Interviewer: What is the target?

Designer: It is APE_0207, a UPF0148 family protein from Aeropyrum, or possibly one domain of it.

Interviewer: And the site?

Designer: A surface of loops beside a helix, mixing hydrophobic and acidic side chains with accessible backbone. None of these binders has been made or tested, and the structures and binding effects are all computed.

Interviewer: The target sequence is: MGGEGPGSDDIVKKMAQLMMQGAVMLDKTCPADGLPLFKLKTGDVVCPVHGKVVIVASDEEARDVEVEEIIREVRYRAARNVMKGLEEDNVDTVSKWLGVLETAERILAIRRGSRQGQGSVRGEGRESK

The starting binder, a nanobody, is: QVQLQESGGGLVQAGDSLRLSCTTSGSITNFDVMGWFRQAPGEEREFGASILSGGGTFYADSVKGRFTISRDNAKNTVYLQMNSLKAEDTAVYYCAAANFVGRGGNIIYMYWGQGTQVTVSS

Predicted starting complex, target first:
């Protein structure tokens, strides 16, 4: 006896929406539900049910992913705070948050360079042997 | 350190049944997902079946109806009952476990066994 996840019509609609948005169906599947994974134009890998996923097989990989997500959140918040500073004509706020934004972008660029030099898509765990 | 140990592989004839077992070193209830993947020679490792901690199961289309995944929490063991085996099922079968981790629950941390060979002759 098996259970099923979300209804099949909902899953088919989600997959169709991904493909219409330009996502590419990969030949890899989600380890939890067996559905095809999709690569978005942004480079993100998503499961139709679970959303964005990153598959890791070590503590180092898991922590690297979490740090990167934090830096991306810092980048987002810094950009919004620059806009708030502009709305208030507050050059000190703008200057401080542009500095934060620059630092976040530099960190992400460094991390991307390192990953490409060693690189495979983070959607796969490493085989041990 | 998580350890997954497969057993039950072997050589069988097409049409036969085989049951694989995978025992975990800790409590099986520590994992959100347990499952089986397989890898035929020269191919990428592919999803076979999974069972969630809540009991839901999922199967690849190629095995649906023929394979059944189950678990025994008291024995810390997940099983794959493989019926009506075909030559195409010949592969190394890997036990896998996974947890969803990270702030958004979007990181899937995989644990792998060493694999057990299943060979189905015509």
């Amino acid at each position: 006896m098996g259970g099923e996840g979300p209804g099949s019509d909902d899953i088919v609609k989600k997959m169709a929406q991904l493909m219409m948005q330009g996502a590419v169906m990969l030949d890899k599947t989600c380890p939890a539900d067996g559905l095809p994974l999709f690569k978005l134009k942004t480079g993100d890998v998503v499961c139709p049910v679970h959303g964005k996923v990153v598959i890791v097989a070590s503590d180092e990989e898991a922590r690297d992913v979490e740090v990167e997500e934090i830096i991306r959140e810092v980048r987002y918040r810094a950009a919004r705070n620059v806009m708030k500073g502009l709305e208030e004509d507050n050059v000190d706020t703008v200057s401080k948050w542009l500095g934060v934004l620059e630092t976040a972008e530099r960190i992400l660029a460094i991390r991307r360079g390192s990953r490409q030099g060693q690189g495979s898509v983070r959607g796969e765990g490493r085989e041990s042997k | 350190q998580v350890q997954l140990q497969e057993s039950g592989g072997g050589l069988v004839q097409a049409g036969d049944s085989l049951r694989l077992s995978c025992t975990t070193s800790g409590s099986i209830t520590n994992f959100d997902v347990m499952g089986w993947f397989r890898q035929a020679p020269g191919e990428e490792r592919e999803f076979g079946a999974s069972i969630l901690s809540g009991g839901g199961t999922f199967y690849a289309d190629s095995v649906k109806g023929r394979f059944t995944i189950s678990r025994d929490n008291a024995k810390n063991t997940v099983y794959l009952q493989m019926n009506s085996l075909k030559a195409e099922d010949t592969a190394v079968y890997y036990c896998a476990a996974a947890n969803f981790v990270g702030r958004g629950g979007n990181i899937i941390y995989m644990y792998w066994g060493q694999g057990t060979q299943v060979t189905v002759s015509s």

How does it sit?

Designer: Numbering runs sequentially along each chain, not by an antibody scheme. In CDR3, binder residues 106, 108 and 110 pair backbone to backbone with target Val54 and Val56. CDR1, CDR2 and two framework phenylalanines cover the target loop from Pro31 to Gly34. Each round makes replacements in the template, meaning the best binder so far.

Interviewer: Round 1 combines L52I, T57R, G102A and Y109W. What happens?

Designer: The set is predicted to be harmful, with no reliable binding pose. Binder Tyr109 lies along target Val56 to Asp59 and hydrogen-bonds to Asp59, an arrangement the bulkier tryptophan may not reproduce. With three other replacements present, the cause stays open.

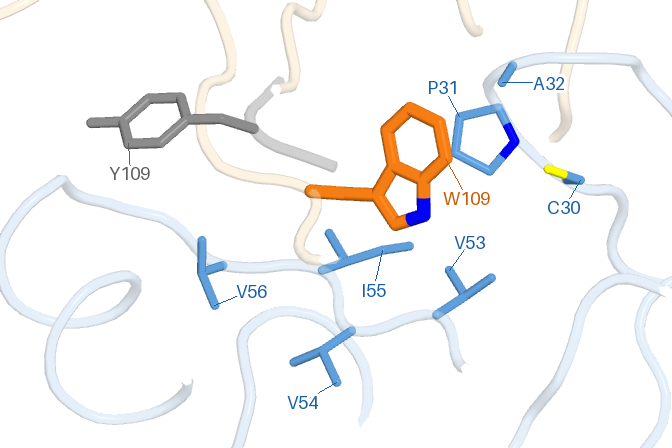
Y109W near target Pro31 and Val53 to Val56, with the old side chain gray, the new one orange and target residues blue. Dashes in these pictures mark polar contacts in a single prediction; only those that persist from model to model count as bonds in the text.

Interviewer: Round 2 has T29K, V33P, Y109R and M110D.

Designer: Together they are predicted to be damaging. In the template, binder Val33 rests on target Ala32, Tyr109 bonds to target Asp59, and Met110 covers target Pro31. The variant has no dependable pose. Proline could distort CDR1, but no single replacement can be blamed.

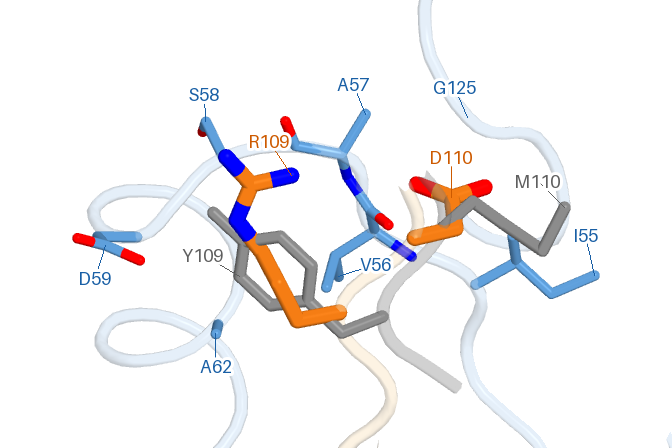
Y109R and M110D overlaid on the template's pose, near target Ile55 to Asp59.

Interviewer: What about N106R alone, in round 3?

Designer: It is predicted to be harmful. Binder Asn106 pairs with target Val54 through its backbone, which arginine could also do, so that contact doesn't explain why the pose becomes uncertain.

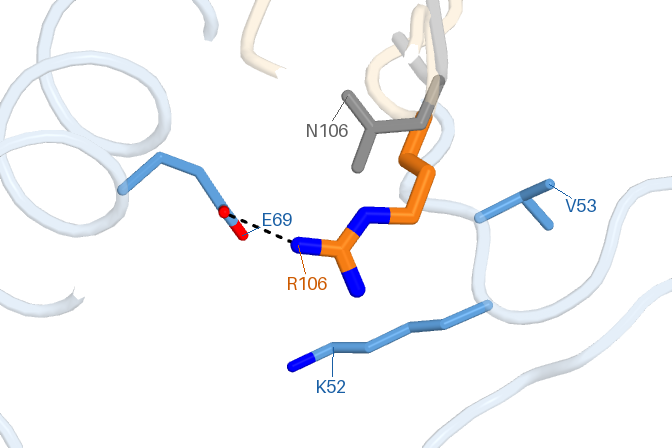
N106R beside target Lys52, Val53 and Glu69.

Interviewer: Round 4 tries F58L, in CDR2.

Designer: That replacement is predicted to be damaging. Binder Phe58 lies against target Gly5 and Asp33, and with leucine no convincing complex emerges. A flat ring may cover this surface better than a smaller, branched side chain.

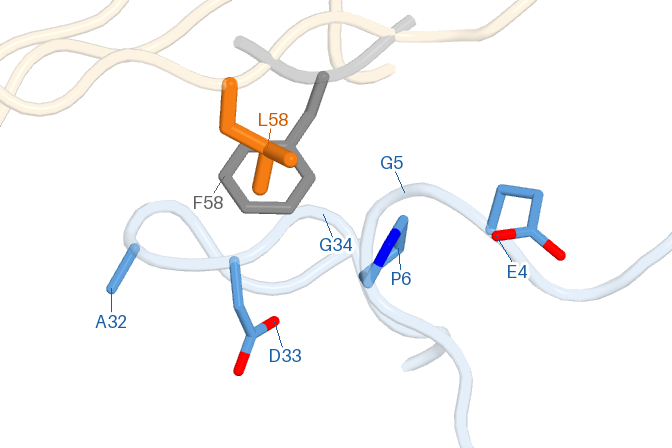
F58L near target Gly5, Asp33 and Gly34.

Interviewer: And V33L, F58Y, F100E and I107F in round 5?

Designer: The combination is predicted to be harmful, leaving the binder's placement unclear. All four positions touch the target. Binder Phe100, for instance, covers target Ala32 and His50, so glutamate would put a charge where a ring was, though its share is unknown.

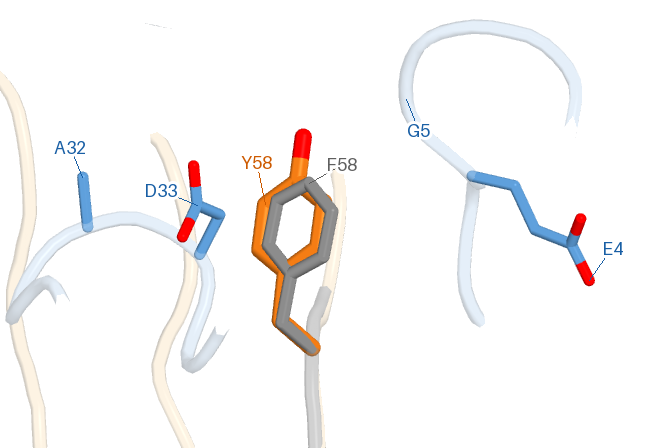
F58Y overlaid on the template's pose, near target Gly5 and Asp33.

Interviewer: Round 6 pairs V33A with M110D.

Designer: This pair is predicted to be damaging. Both shorten hydrophobic side chains that rest on target Ala32 and Pro31, respectively. Thinner coverage of that loop might explain why no trustworthy pose remains.

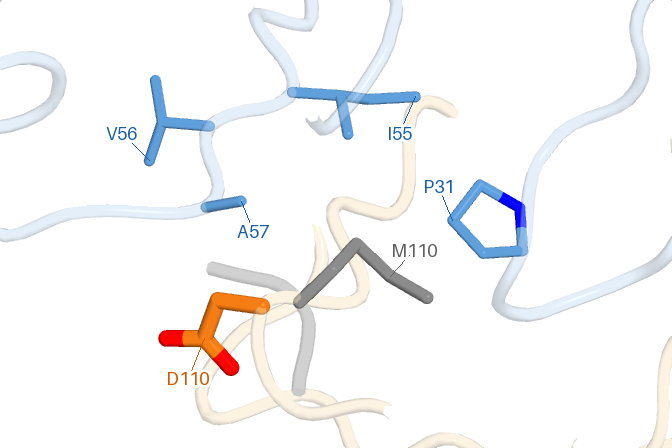
M110D overlaid on the template's pose, near target Pro31, Ile55 and Val56.

Interviewer: How does I107Y fare in round 7?

Designer: It is predicted to be harmful. Binder Ile107 fits against target Val56, Val65 and Glu66, where the backbone-paired stretch meets the helix. The tyrosine variant has no well-defined pose, perhaps because this template accommodates a ring poorly.

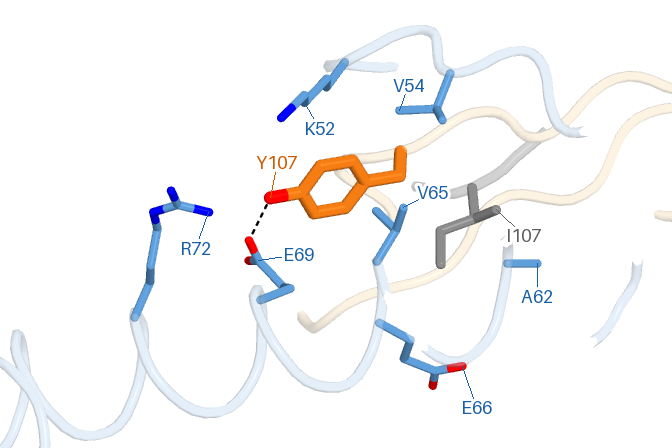
I107Y among target Val54, Val65, Glu66 and Glu69.

Interviewer: Round 8 makes G102K, in CDR3.

Designer: Lysine here is predicted to be damaging. Binder Gly102 only grazes target Glu66, and despite that nearby opposite charge, the variant finds no reliable pose. The loop may need glycine's flexibility.

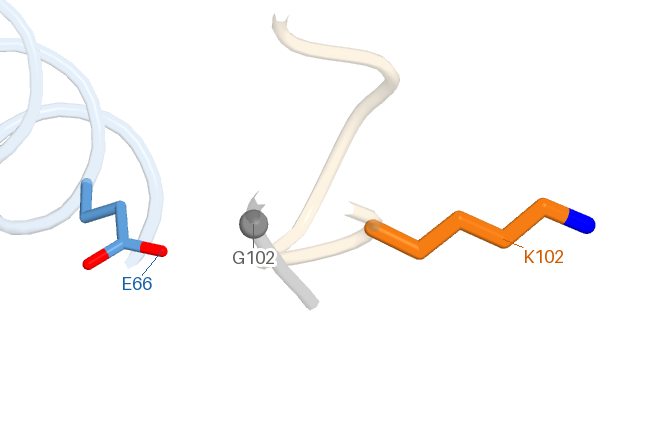
G102K overlaid on the template's pose, near target Glu66.

Interviewer: Round 9 takes Y109R by itself.

Designer: It is predicted to be highly advantageous. Arginine keeps the tyrosine's packing on target Val56, Ala57 and Ser58, while giving up Ala62. It replaces the hydrogen bonds to target Asp59 with a salt bridge and bonds to Ala57's backbone. A long chain with a positive tip seems well suited to a surface ending in an acid. Binder Arg103 also gains contacts with the helix, and Ile107 picks up target Ala62. This becomes the template.

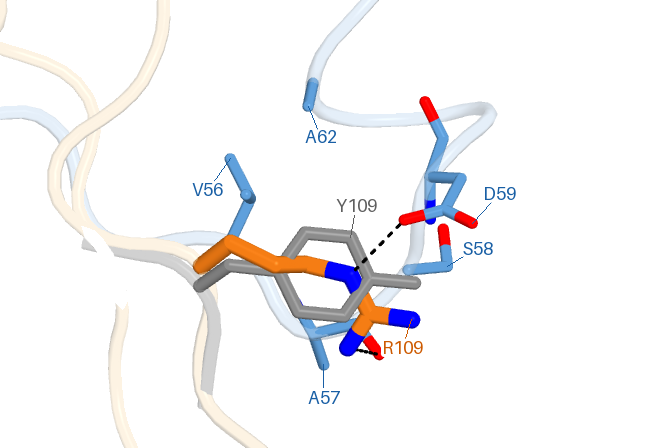
Y109R along target Val56 to Asp59 and Ala62.

Interviewer: Round 10 brings L52V, I108T, R109L and Y111R.

Designer: These are predicted to be very harmful, with no credible pose. Leucine cannot keep the salt bridge to target Asp59, and threonine is smaller and more polar than binder Ile108, which nestles against target Pro31, Val53 and Ile55. Either could contribute.

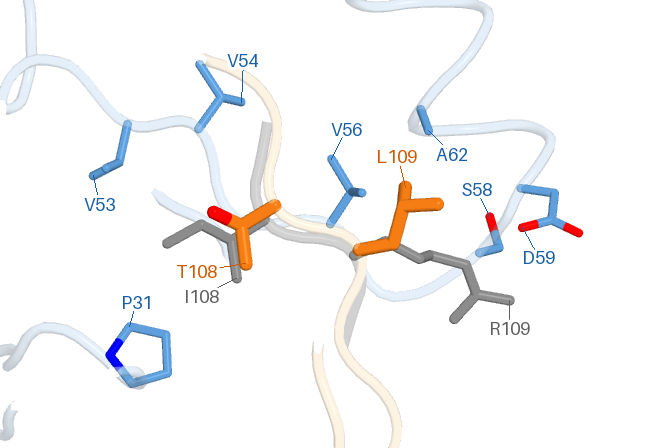
I108T and R109L overlaid on the template's pose, near target Pro31, Val53 and Asp59.

Interviewer: Round 11 tries I107Y on this template.

Designer: It is predicted to be severely damaging. Binder Ile107 now touches target Val56, Ala62, Val65 and Glu66, and tyrosine again leaves the pose unresolved. The space may be too snug in this arrangement.

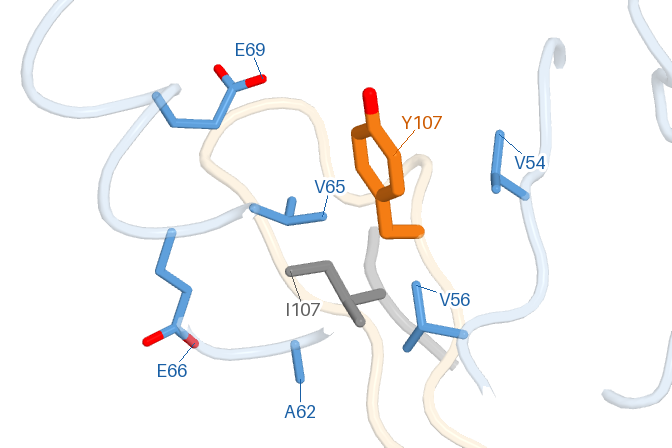
I107Y near target Val56, Ala62, Val65 and Glu66.

Interviewer: What of F58Y, F100A, I107Y and R109S in round 12?

Designer: The group is predicted to be very harmful, and no firm pose appears. Alanine removes the ring over target Ala32 and His50, serine removes the charge facing target Asp59, and I107Y is already unfavorable alone. Their effects can't be separated.

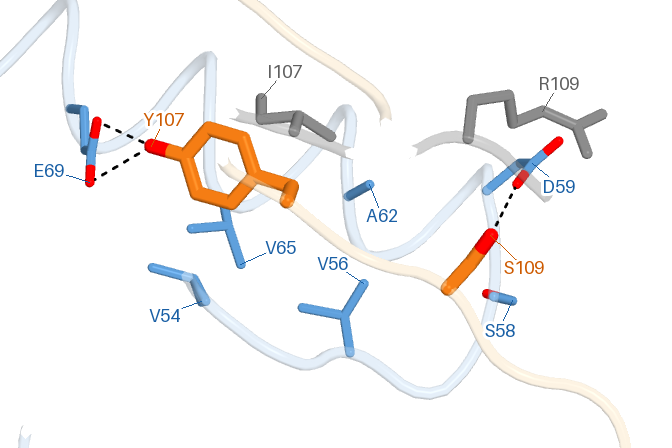
I107Y and R109S near target Val56, Asp59 and Val65.

Interviewer: Round 13 joins N106R and I107Y.

Designer: The pair is predicted to be strongly damaging. Here binder Asn106 also hydrogen-bonds to target Glu69, so both replacements alter contacts with the helix. Arginine doesn't rescue the tyrosine, and the placement stays uncertain.

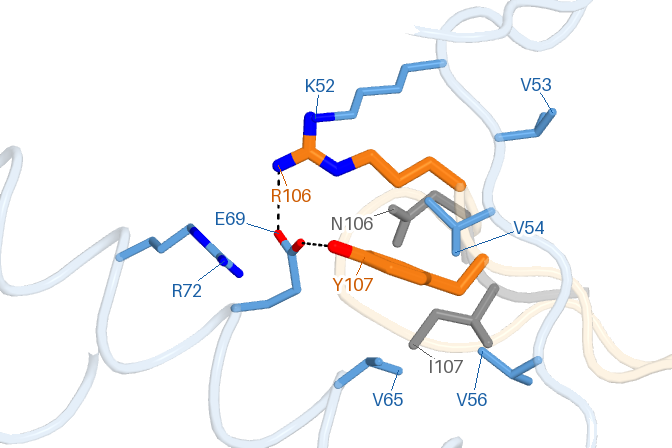
N106R and I107Y near target Lys52, Val54, Val65 and Glu69.

Interviewer: Round 14 combines G105R and M110D.

Designer: This is predicted to be helpful, and the pose shifts. Binder Gly105 had no steady contact, whereas Arg105 bonds through its backbone to target His50. Binder Asp110 gives up methionine's contact with target Pro31 and its backbone pairing with Val56, but forms a salt bridge with target Lys28. Binder Asp32 and Val33 now cover Pro31, and binder Phe58 sits on a hydrophobic patch of target Ile11, Met15, Leu35 and Pro36. Neither replacement earns the credit alone, and both enter the template.

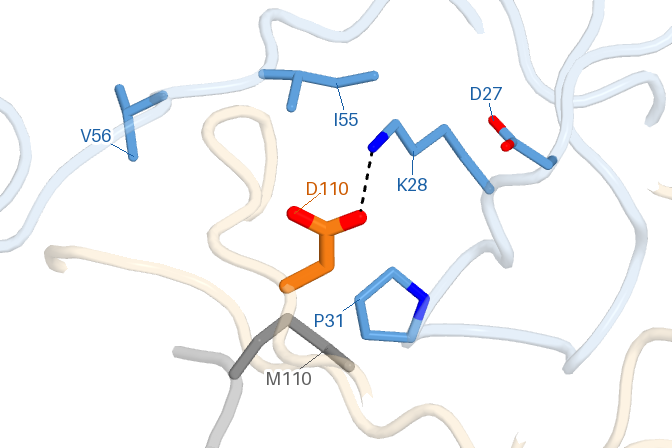
M110D near target Asp27, Lys28, Pro31 and Val56.

Interviewer: Round 15 has V33A, F58I, F100Y and D110E.

Designer: Overall, that is predicted to be harmful. Binder Glu110 keeps the salt bridge and regains backbone pairing with target Val56. However, Ala33 loses target Thr29, Tyr100 loses target His50, and Ile58 leaves the hydrophobic patch, touching only target Gly34. The lost packing plausibly outweighs the gains.

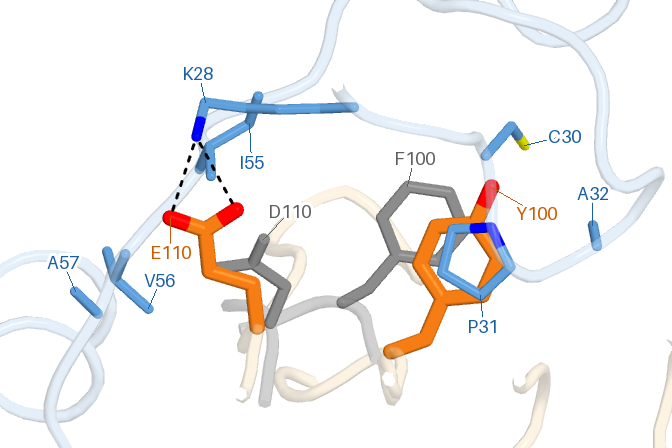
F100Y and D110E near target Lys28, Pro31, Ala32 and Ile55.

Interviewer: And F58L, V101Q, G102T and D110N in round 16?

Designer: They are predicted to be very damaging, with no dependable pose. Leucine offers less surface to the hydrophobic patch, and asparagine cannot form a salt bridge with target Lys28. Glutamine also makes binder position 101 polar, where valine meets target Ala62, Val65 and Glu66. Any of these might matter.

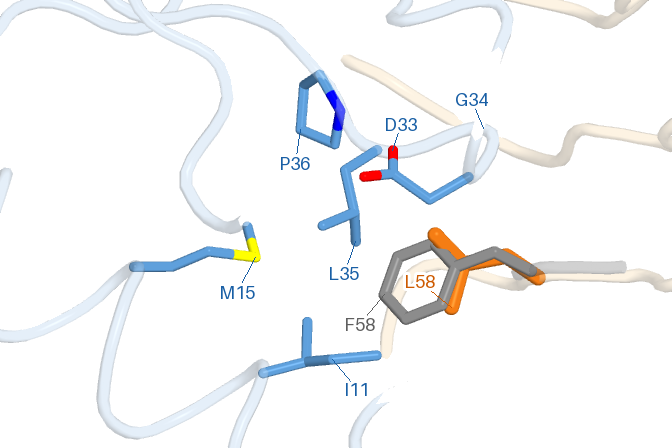
F58L near target Ile11, Met15, Leu35 and Pro36.

Interviewer: Round 17 makes N99F, G104S, N106R and I107Y.

Designer: The set is predicted to be advantageous. Binder Gly104 only brushed target Glu69, while serine hydrogen-bonds to it through both backbone and side chain. Binder Tyr107 keeps isoleucine's contacts with target Val54, Val56 and Val65 and extends to Glu69. Binder Arg106 retains the backbone pairing, although it sits near the like charge of target Lys52. Binder Phe99, like the asparagine, scarcely meets target Pro31, and Tyr111 gains a hydrogen bond to target Asp59.

All four carry forward. Since N106R and I107Y were unfavorable in earlier templates, the shifted pose or their new companions may be what accommodates them.

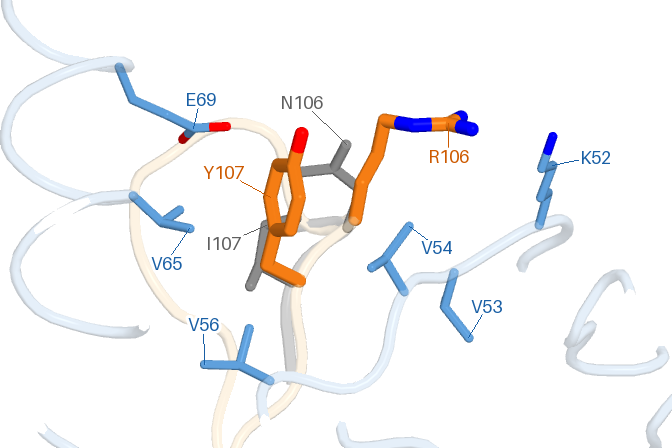
N106R and I107Y near target Lys52, Val54, Val56, Val65 and Glu69.

Interviewer: Round 18 tries S50T, in CDR2.

Designer: It is predicted to be harmless, leaving things about level. Threonine keeps serine's packing and hydrogen bond at target Gly34, and its extra methyl group brings contact with target Thr29 to no evident benefit. The template keeps serine.

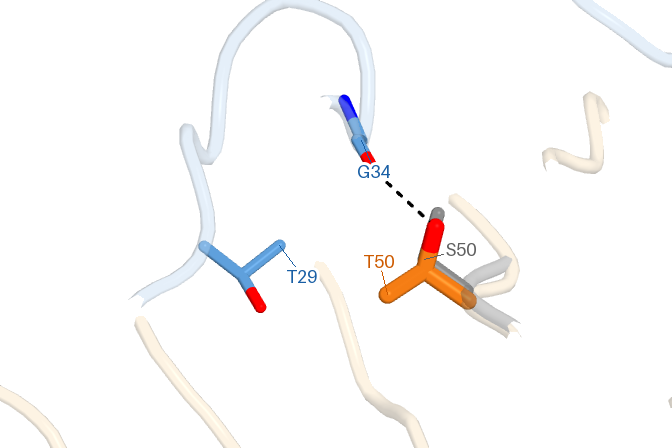
S50T beside target Thr29 and Gly34.

Interviewer: Which design is best overall?

Designer: The one from round 17, carrying N99F, G104S, G105R, N106R, I107Y, Y109R and M110D. It is predicted to be far better than the start, and its modelled interface is confident.

Its sequence is: QVQLQESGGGLVQAGDSLRLSCTTSGSITNFDVMGWFRQAPGEEREFGASILSGGGTFYADSVKGRFTISRDNAKNTVYLQMNSLKAEDTAVYYCAAAFFVGRSRRYIRDYWGQGTQVTVSS

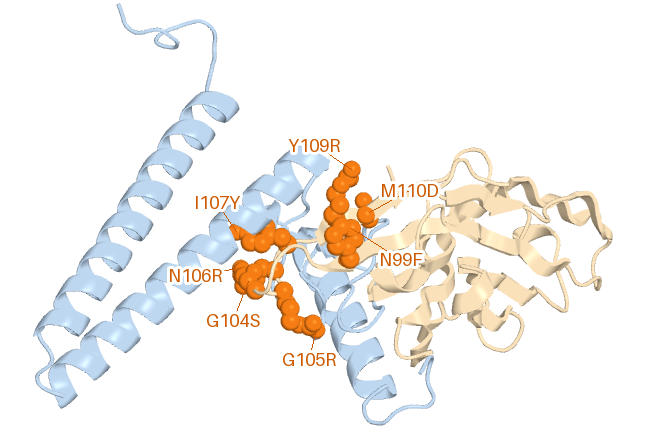
The whole final complex, with the target pale blue, the binder pale orange and side chains that differ from the start as orange spheres.

Interviewer: What does this target want from a binder?

Designer: The predictions favor a CDR3 that pairs its backbone with target Val54 and Val56, with hydrophobic side chains at binder positions 101 and 108 and complementary charges alongside. Binder Arg109 facing target Asp59 has the clearest support, since it helps as a lone replacement. An acid at binder 110 meets target Lys28, and framework Arg45 meets target Asp27.

They also favor phenylalanine at binder 58 on the hydrophobic patch, and phenylalanine at 100 and valine at 33 over target Pro31. Small hydroxyl side chains suit binder 50 and 104, facing target Gly34 and Glu69.

They disfavor shrinking those hydrophobic side chains, removing the paired charges or replacing binder Gly102, although much of that evidence comes from combined replacements. Arginine at 106 and tyrosine at 107 are favored only in the shifted pose, together with Phe99 and Ser104, so avoid transferring them to another template on their own.